Researcher: Let's start with the surface the binder covers. The target is a bacterial CoA-binding domain-containing protein, and the binder is a two-helix minibinder lying over a mixed patch: oily and aromatic side chains, with charged residues around them.
Target sequence: MDLKEIMNYKTYVVLGSTDNEEKYAYKIKKTLLENDCLAVGVPKDYQSIDEVPFEIDVLDFCINPKFGLELLKNSTKNIKAAVFQPGAENQDIENILKEKNIPFIKGCLLVGCSLYGKK
Starting binder, our first reference: NKLEEKKRKFEELVEIMVDQYMEQAYDFFINEDDEDNKGDDDDDGDKNKIKEKYAEAMLEDQKEQLEEIFEEIFND

Structure prediction before any mutation:
């Protein structure tokens, strides 16, 4: 699985400070919306993954791994794929994704949108 | 010129990838307690040690993405 396959998905949850213009989580959410994707932030738009009111195609980890782990551990939502932004990966997170049979990659969604996004 | 345009796009995407890695991965490693924290400290020695420690990991983490960027831009 690569960025090309990820960018075929339409619904995204970005874990991170999606309300802070100085953070990559904000830039990623904005860019996904500009590329005709449905994107929301956790914990900023919804307090938890399970509160997101739609099916999640992609869970994007763009948050300190300490917080990303806690958010994932507390979730029972179905998730089709996951992406780690740089520095957001964590072995415990990866182990949970493997147990849930959720495929994941490391990759920049800004790059993914630039290469494959709808313009 | 098509080749020059492809080179510029490749350099732009690699720069985005590297900038995010250097800013975000470093910040998460140093600032474990606060998502919105902005590091503004002057600590030349610690930054250099951290960069050296992560150099090989950074290259390995970004290898697959670099290959995809290259293939998409130059093998079309």
């Amino acid at each position: 699985m690569d960025l090309k396959e990820i960018m075929n998905y339409k619904t995204y949850v970005v874990l991170g400070s999606t309300d802070n213009e100085e953070k990559y989580a904000y830039k990623i959410k904005k860019t996904l919306l500009e590329n005709d994707c449905l994107a929301v932030g956790v914990p900023k738009d919804y307090q938890s993954i399970d509160e997101v009111p739609f099916e999640i195609d992609v869970l994007d980890f763009c948050i300190n791994p300490k917080f990303g782990l806690e958010l994932l551990k507390n979730s029972t939502k179905n998730i089709k794929a996951a992406v780690f932004q740089p520095g957001a990966e964590n072995q415990d997170i990866e182990n949970i994704l493997k147990e849930k049979n959720i495929p994941f990659i490391k990759g920049c969604l800004l790059v993914g949108c630039s290469l494959y996004g709808k313009k | 010129n098509k080749l020059e345009e492809k080179k510029r796009k490749f350099e732009e995407l690699v720069e985005i990838m590297v900038d995010q890695y250097m800013e975000q991965a470093y910040d998460f490693f140093i600032n474990e307690d606060d998502e919105d924290n902005k590091g503004d400290d002057d600590d030349d020695g610690d930054k250099n040690k951290i960069k050296e420690k992560y150099a090989e990991a950074m290259l390995e983490d970004q290898k697959e993405q670099l290959e995809e960027i290259f293939e998409e831009i130059f093998n079309d």
Which residues matter at the outset?

Modeller: On the target, Leu110, Val111, Leu115 and Tyr116 form a largely nonpolar helical area. Tyr24 and the loop from Pro86 to Ala88 lie under the binder's first helix, and Lys23, Lys106, Asp2 and Glu89 supply charge. The structures are computed, and each verdict on binding comes from a predicted interface score, not from a measurement.

Researcher: The first round has one change, alanine in place of Glu72. This residue is on the binder's second helix and touches the target's Leu115 and Tyr116. What happens?

Modeller: The change is predicted to improve binding, so Ala72 enters the reference. Alanine still touches Leu115 and Tyr116. Probably a charged side chain gains little beside these two, and a small nonpolar one fits better. Elsewhere the binder's Phe28 loses its contact with the target's Cys62 and its backbone hydrogen bond to Asn64.

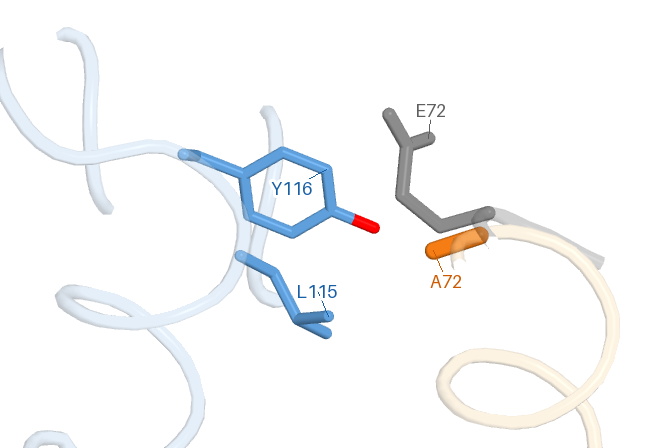
Alanine in place of the binder's Glu72, with the old side chain gray, the new one orange, and the target's Leu115 and Tyr116 blue. Each close-up shows one of several predicted models, with close polar atoms joined by dashes; the text counts only contacts that most of the models share.

Researcher: Next, two changes on the first helix: valine in place of Gln20 and isoleucine in place of Gln24. Gln20 touches the target's Tyr24 and Pro86 and hydrogen-bonds to Gln85. Gln24 touches Gly87 and Ala88, and its side chain bonds to the backbone of Ile63.

Modeller: Predicted affinity increases, and both changes are carried forward. Val20 keeps Tyr24 and Pro86, while Ile24 keeps Gly87 and Ala88 and adds Cys62. Both glutamines give up hydrogen bonds, so the likely gain is nonpolar contact. The round doesn't divide the credit between them.

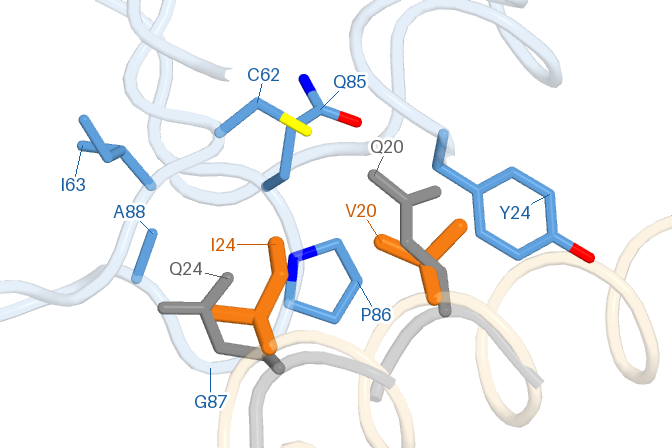
Valine in place of the binder's Gln20 and isoleucine in place of Gln24, near the target's Tyr24, Cys62, Pro86 and Gly87.

Researcher: Would a smaller side chain do at 24? This round puts valine in place of Ile24, which touches the target's Cys62, Gly87 and Ala88. It also puts phenylalanine in place of Asp61, which pairs with the target's Lys106 but sits near the like-charged Glu89.

Modeller: Together they are predicted to impair binding, so the reference stays. Val24 no longer reaches Cys62, and Phe61 makes only slight contact with Glu89 and Lys106. The lost salt bridge and the smaller side chain may both contribute; the round can't separate them.

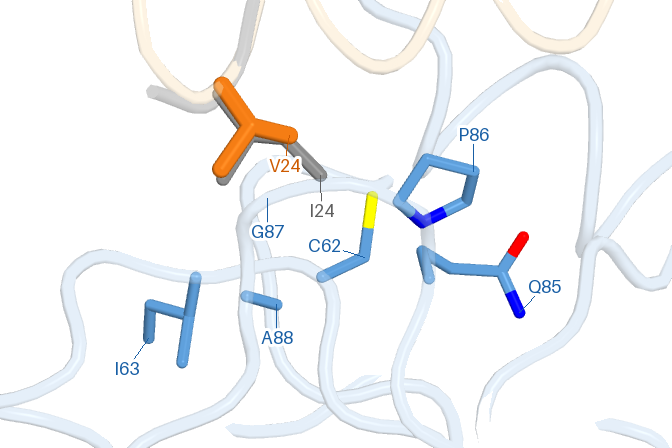
Valine in place of the binder's Ile24, near the target's Cys62, Pro86, Gly87 and Ala88.

Researcher: Now isoleucine in place of Glu23 and methionine in place of Ala72. Glu23 touches the target's Lys23 and Tyr24, and its side chain hydrogen-bonds to Tyr24's backbone. Ala72 rests on Leu115 and Tyr116.

Modeller: Predicted affinity decreases sharply, and neither change is kept. The model can't place this variant reliably, so there are no new contacts to read. Isoleucine's side chain can't replace glutamate's charge or hydrogen bond, which may matter, but the larger residue at 72 is equally open to suspicion.

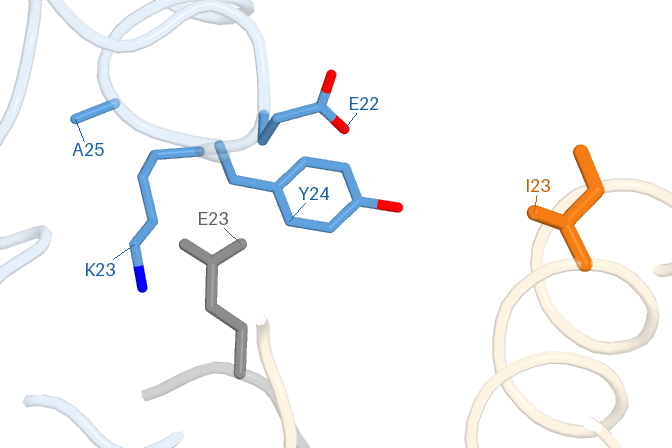
Isoleucine in place of the binder's Glu23, laid onto the earlier design's pose, near the target's Lys23 and Tyr24.

Researcher: The next round has four changes: phenylalanine in place of Leu13, aspartate in place of Glu23, arginine in place of Ile24 and glutamate in place of Gln62. Leu13 touches the target's Val111 and Leu115. Glu23 and Ile24 have the contacts we've described, and Gln62 only grazes Pro86, Lys106 and Gly107.

Modeller: This combination is predicted to impair binding severely, and the reference is unchanged. Again the binding pose is too uncertain to interpret. A charged arginine where Ile24 meets a mostly nonpolar surface is one plausible problem, but four simultaneous changes leave the cause unsettled.

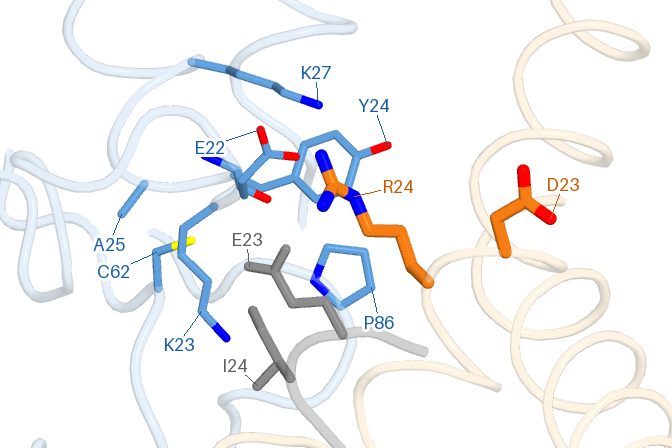
Arginine in place of the binder's Ile24 and aspartate in place of Glu23, laid onto the earlier design's pose, near the target's Lys23, Tyr24, Cys62 and Pro86.

Researcher: On the second helix, isoleucine in place of Lys53 and methionine in place of Gln65. Lys53 has no steady target contact. Gln65 touches the target's Leu3 and Gly107, and its side chain hydrogen-bonds to the backbone of Cys108.

Modeller: Predicted affinity increases, and both changes join the reference. Met65 keeps Leu3 and Gly107 without the hydrogen bond, and the binder's Met17 now touches Val111. A nonpolar side chain probably suits Leu3 better, though the contacts say nothing about what Ile53 contributes.

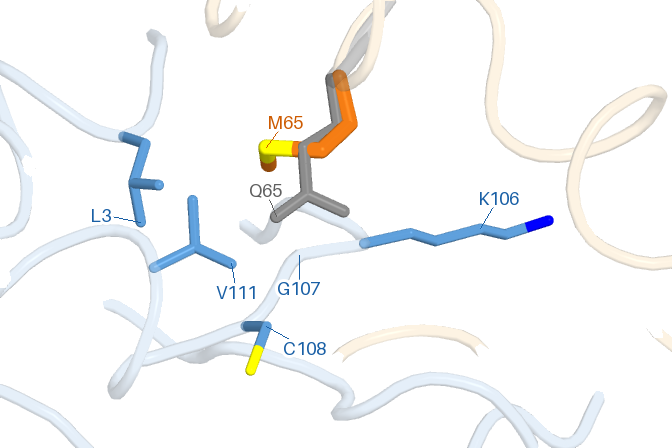
Methionine in place of the binder's Gln65, near the target's Leu3, Gly107, Cys108 and Val111.

Researcher: Position 24 again, this time with tyrosine in place of Ile24, alongside tyrosine in place of Lys9. Ile24 still touches the target's Cys62, Gly87 and Ala88, while Lys9 is only marginally in contact with Ser114.

Modeller: The pair is predicted to impair binding by a wide margin, so the reference stands. No dependable pose emerges. Tyrosine is much bulkier than isoleucine, and position 24 may lack room for it, but Tyr9 changed at the same time.

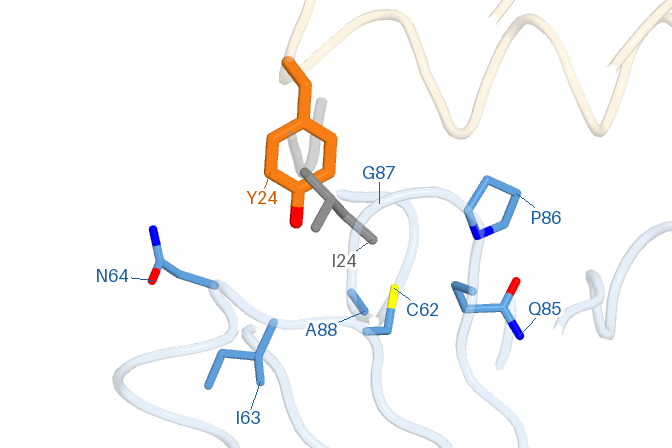
Tyrosine in place of the binder's Ile24, laid onto the earlier design's pose, near the target's Cys62, Pro86, Gly87 and Ala88.

Researcher: A single change next: glutamine in place of Met17, which touches the target's Val111.

Modeller: It is predicted to impair binding, and Met17 stays. Gln17 touches Pro86 and Val111, and its side chain hydrogen-bonds to the backbone of Cys108. The binder's Met58, however, loses Pro86. More contact at 17 doesn't help here, perhaps because a polar side chain is a poor match for nonpolar neighbours.

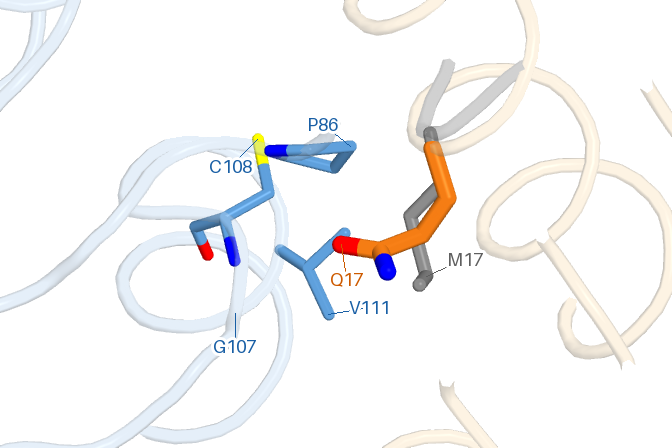
Glutamine in place of the binder's Met17, near the target's Pro86, Cys108 and Val111.

Researcher: Then methionine in place of Val20, which touches the target's Tyr24 and Pro86, together with glutamate in place of Ala72, which touches Leu115 and Tyr116.

Modeller: Predicted affinity decreases, and the reference keeps Val20 and Ala72. Yet Met20 spreads over Tyr24, Ile28, Gln85, Pro86, Cys108 and Leu110, and Glu72 holds the same neighbours as alanine. The contacts alone don't explain the loss. Restoring the charge at 72 may be part of it, since removing it alone is predicted to help.

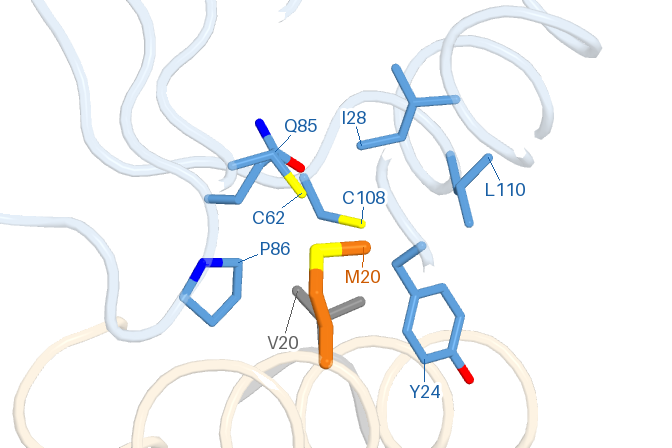
Methionine in place of the binder's Val20, near the target's Tyr24, Ile28, Pro86 and Leu110.

Researcher: What about arginine in place of Ile16, which rests on the target's Leu110, with glutamine in place of Met58, which touches Pro86?

Modeller: Binding is predicted to be far weaker, and neither change is adopted. The model offers no reliable arrangement. Both changes put polar chemistry where nonpolar side chains meet the target, a likely reason, but their shares can't be separated.

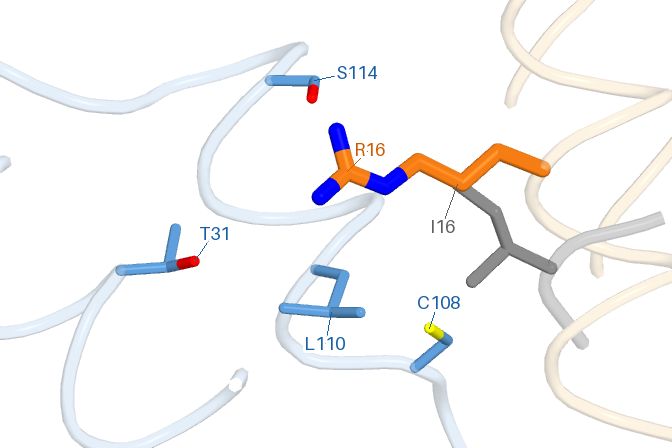
Arginine in place of the binder's Ile16, near the target's Thr31, Cys108, Leu110 and Ser114.

Researcher: Another four together: arginine in place of Lys9, glutamine in place of Leu13, valine in place of Phe28 and histidine in place of Gln62. Lys9 is at the edge of contact with the target's Ser114, Leu13 touches Val111 and Leu115, Phe28 has no steady contact in the reference, and Gln62 touches Lys106.

Modeller: As a set they are predicted to improve binding, and all four are carried forward. The side chains of Arg9 and Gln13 hydrogen-bond to Ser114, Arg9 through that residue's backbone. Gln13 keeps Val111 but not Leu115. Val28 lightly meets Asn64 and Pro65, and His62 touches Pro86 and Lys106. The added polar contacts around Ser114 may help, but no single change earns the credit.

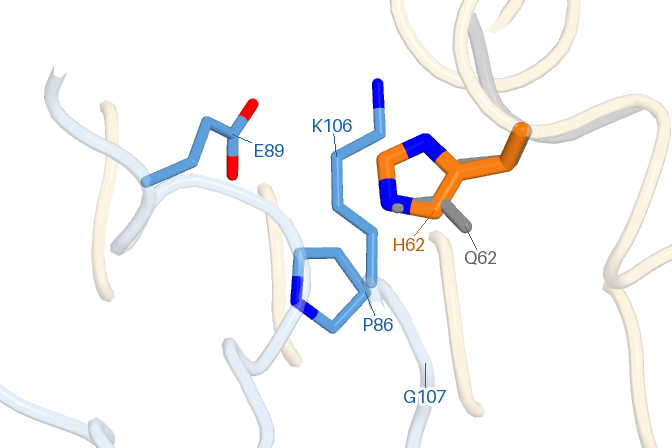
Histidine in place of the binder's Gln62, near the target's Pro86, Glu89, Lys106 and Gly107.

Researcher: Now alanine in place of Asp19, which touches the target's Tyr24, and aspartate in place of Glu68. Glu68 touches Asp2, Leu3 and Tyr116, and its side chain hydrogen-bonds to Tyr116 and to the backbones of Leu3 and Lys4.

Modeller: The pair is predicted to impair binding, so both original residues remain. Ala19 still touches Tyr24. Asp68 keeps only its unfavourable closeness to the like-charged Asp2. The shorter acid probably can't hold glutamate's contacts, which makes 68 the more likely source of the loss, though not a proven one.

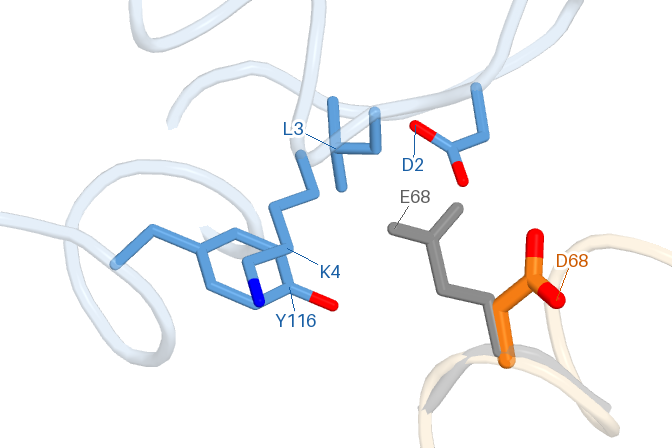
Aspartate in place of the binder's Glu68, near the target's Asp2, Leu3, Lys4 and Tyr116.

Researcher: Serine in place of Asp19 comes next, with lysine in place of Tyr21. Asp19 touches the target's Tyr24; Tyr21 touches Pro86 and Gly87.

Modeller: Predicted affinity is essentially unchanged, and the reference stays as it is. Ser19 keeps Tyr24, and Lys21 keeps Pro86 but leaves Gly87. Retaining much of the local contact may be why the pair is tolerated.

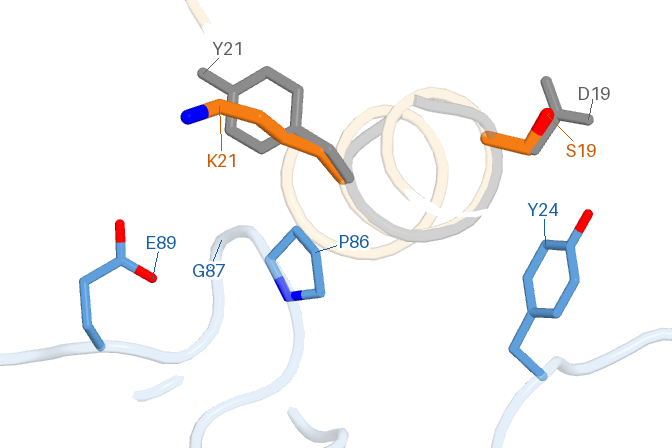
Lysine in place of the binder's Tyr21 and serine in place of Asp19, near the target's Tyr24, Pro86, Gly87 and Glu89.

Researcher: Could an aromatic without a hydroxyl work at 24? Phenylalanine goes in place of Ile24, which touches the target's Cys62, Gly87 and Ala88, and also in place of Ile69, which touches Val111.

Modeller: Predicted affinity decreases greatly, so both isoleucines stay. There is no pose worth interpreting. Extra bulk is a reasonable suspect at either position, and the round doesn't say which matters more.

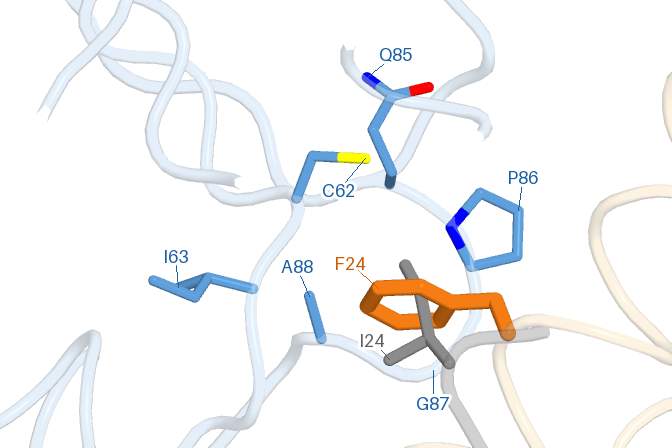
Phenylalanine in place of the binder's Ile24, near the target's Cys62, Pro86, Gly87 and Ala88.

Researcher: This round puts leucine back in place of Gln13, which touches the target's Val111 and hydrogen-bonds to Ser114. It also puts alanine in place of Met22, which has no steady target contact.

Modeller: The two changes are predicted to improve binding and become part of the reference. Leu13 touches Val111 and Leu115. Nonpolar contact there may be worth more than glutamine's hydrogen bond, but Ala22 still touches nothing on the target, and its share is unknown.

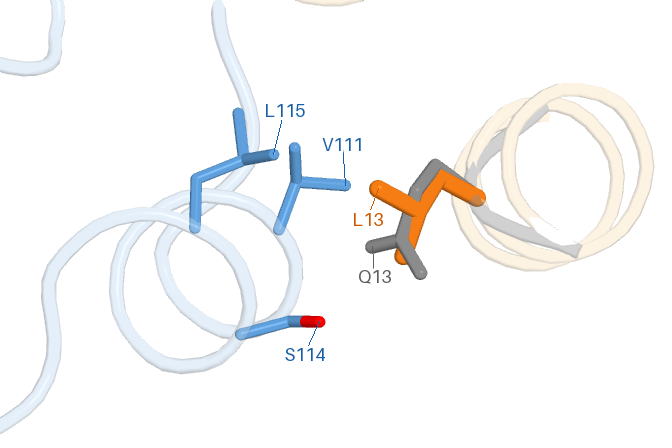
Leucine in place of the binder's Gln13, near the target's Val111, Ser114 and Leu115.

Researcher: Four more: alanine in place of Leu13, lysine in place of Tyr21, tyrosine in place of Asp27 and phenylalanine in place of Ile73. Leu13 touches the target's Val111 and Leu115, Tyr21 touches Pro86 and Gly87, Asp27 forms a salt bridge with Lys23, and Ile73 just brushes Leu115.

Modeller: The combination is predicted to impair binding badly, and none of it is kept. Ala13 loses Leu115, and Lys21 loses Gly87. Tyr27 contacts and hydrogen-bonds to Lys23, and its backbone bonds to Asn64, while Phe73 rests on Leu115. Losing the salt bridge and nonpolar contact at 13 may outweigh those gains, but the blame remains shared.

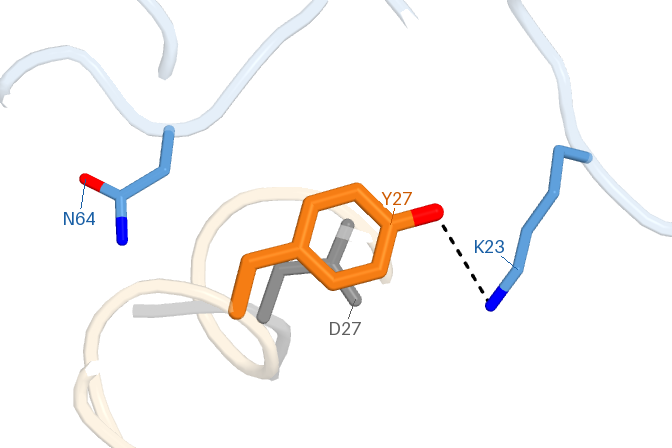
Tyrosine in place of the binder's Asp27, near the target's Lys23 and Asn64.

Researcher: Does glutamine in place of Met17 fare differently in this reference? Met17 now touches the target's Pro86. Lysine in place of Leu59, which has no steady target contact, accompanies it.

Modeller: The pair is predicted to impair binding strongly, so the reference holds. Gln17 touches Cys108 instead of Pro86, and the binder's His62 loses Lys106. A polar residue at 17 again looks unfavourable, as it does alone, but the contacts don't reveal what Lys59 does.

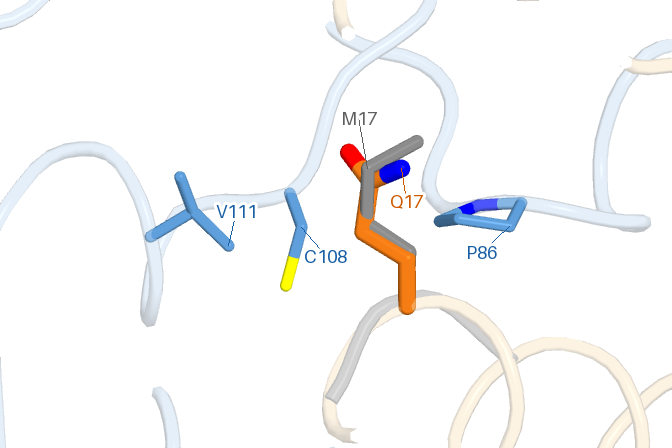
Glutamine in place of the binder's Met17, near the target's Pro86, Cys108 and Val111.

Researcher: And away from the interface? Lysine goes in place of Glu11 and glutamine in place of Glu67, neither of which has a steady target contact.

Modeller: Predicted affinity barely moves, and the reference is retained. Neither new residue gains a steady contact, which fits the flat result.

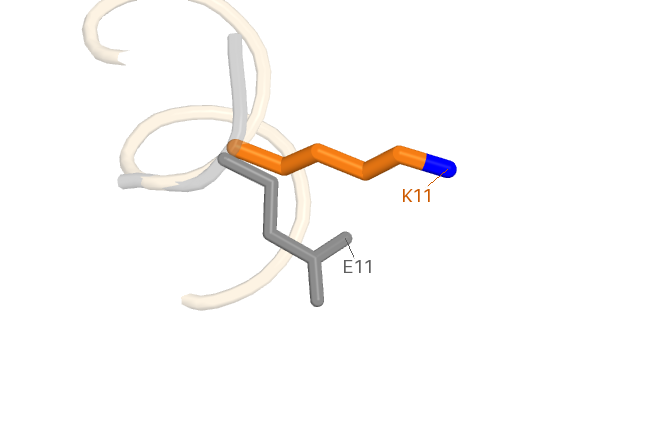
Lysine in place of the binder's Glu11, where no target residue is close enough to be drawn.

Researcher: Glutamine in place of Glu67 returns, now with glutamate in place of Asp27, the residue that forms a salt bridge with the target's Lys23.

Modeller: No real change in binding is predicted, so the reference keeps Asp27 and Glu67. Glu27 preserves the salt bridge, and Gln67 remains out of contact. Keeping the negative charge probably explains why the longer acid is tolerated.

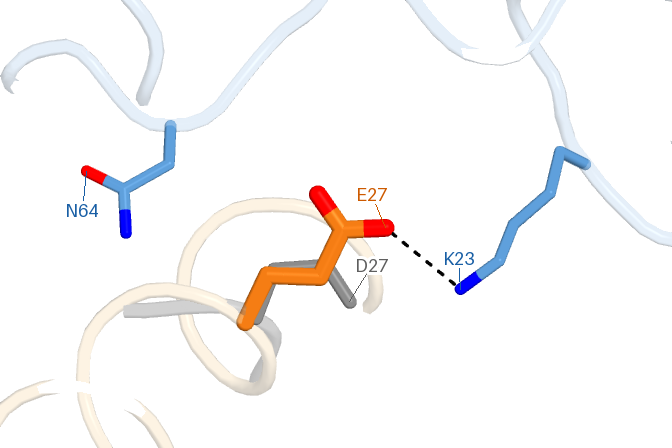
Glutamate in place of the binder's Asp27, near the target's Lys23 and Asn64.

Researcher: Which design is the overall best, then?

Modeller: It is the reference set when leucine returns at 13 and alanine enters at 22. Its predicted binding is far better than the starting design's, and its modelled interface is confident.
Final binder: NKLEEKKRRFEELVEIMVDVYAEIAYDVFINEDDEDNKGDDDDDGDKNKIKEIYAEAMLEDHKEMLEEIFEAIFND

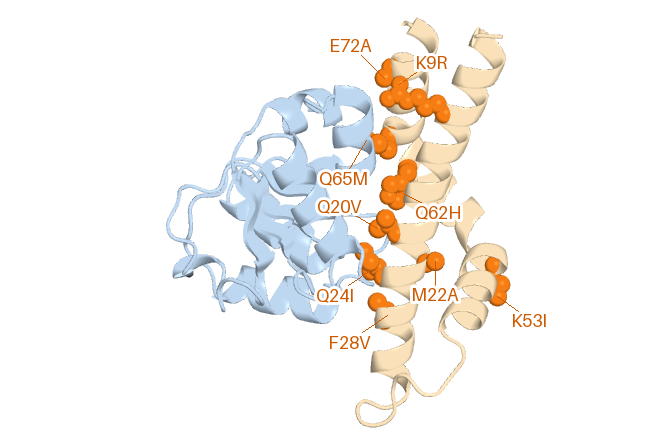
The whole final complex, with the target pale blue, the binder pale orange, and the side chains that differ from the start shown as orange spheres.

Researcher: What does this target want from a binder?

Modeller: The predictions favor a nonpolar core on the first helix. Leu13 and Ile16 meet the target's Val111, Leu115 and Leu110, while Met17, Val20 and Ile24 cover Pro86 and its surroundings. Glutamine at 17 is the clearest thing to avoid, because it is unfavourable even alone. At 24, isoleucine is the safest choice: valine, arginine, tyrosine and phenylalanine all appear in weaker combinations, though never alone.

On the second helix, small, uncharged Ala72 suits Leu115 and Tyr116 better than glutamate, a preference the single change supports. Met65 beside Leu3 and Ile69 against Val111 also look worth keeping, with less certainty because their alternatives came with other changes.

Charge belongs at selected edges. An acid at 27 should face the target's Lys23, and either length appears acceptable. Glu23 and Glu68 offer side-chain hydrogen bonds worth preserving, and Asp61 is best left near Lys106, though the evidence at all three comes from combined changes. Positions 19 and 21 seem more forgiving, as do 11 and 67, which lie out of contact. Above all, the predictions favor matching the chemistry of each spot over simply adding contacts or bulk.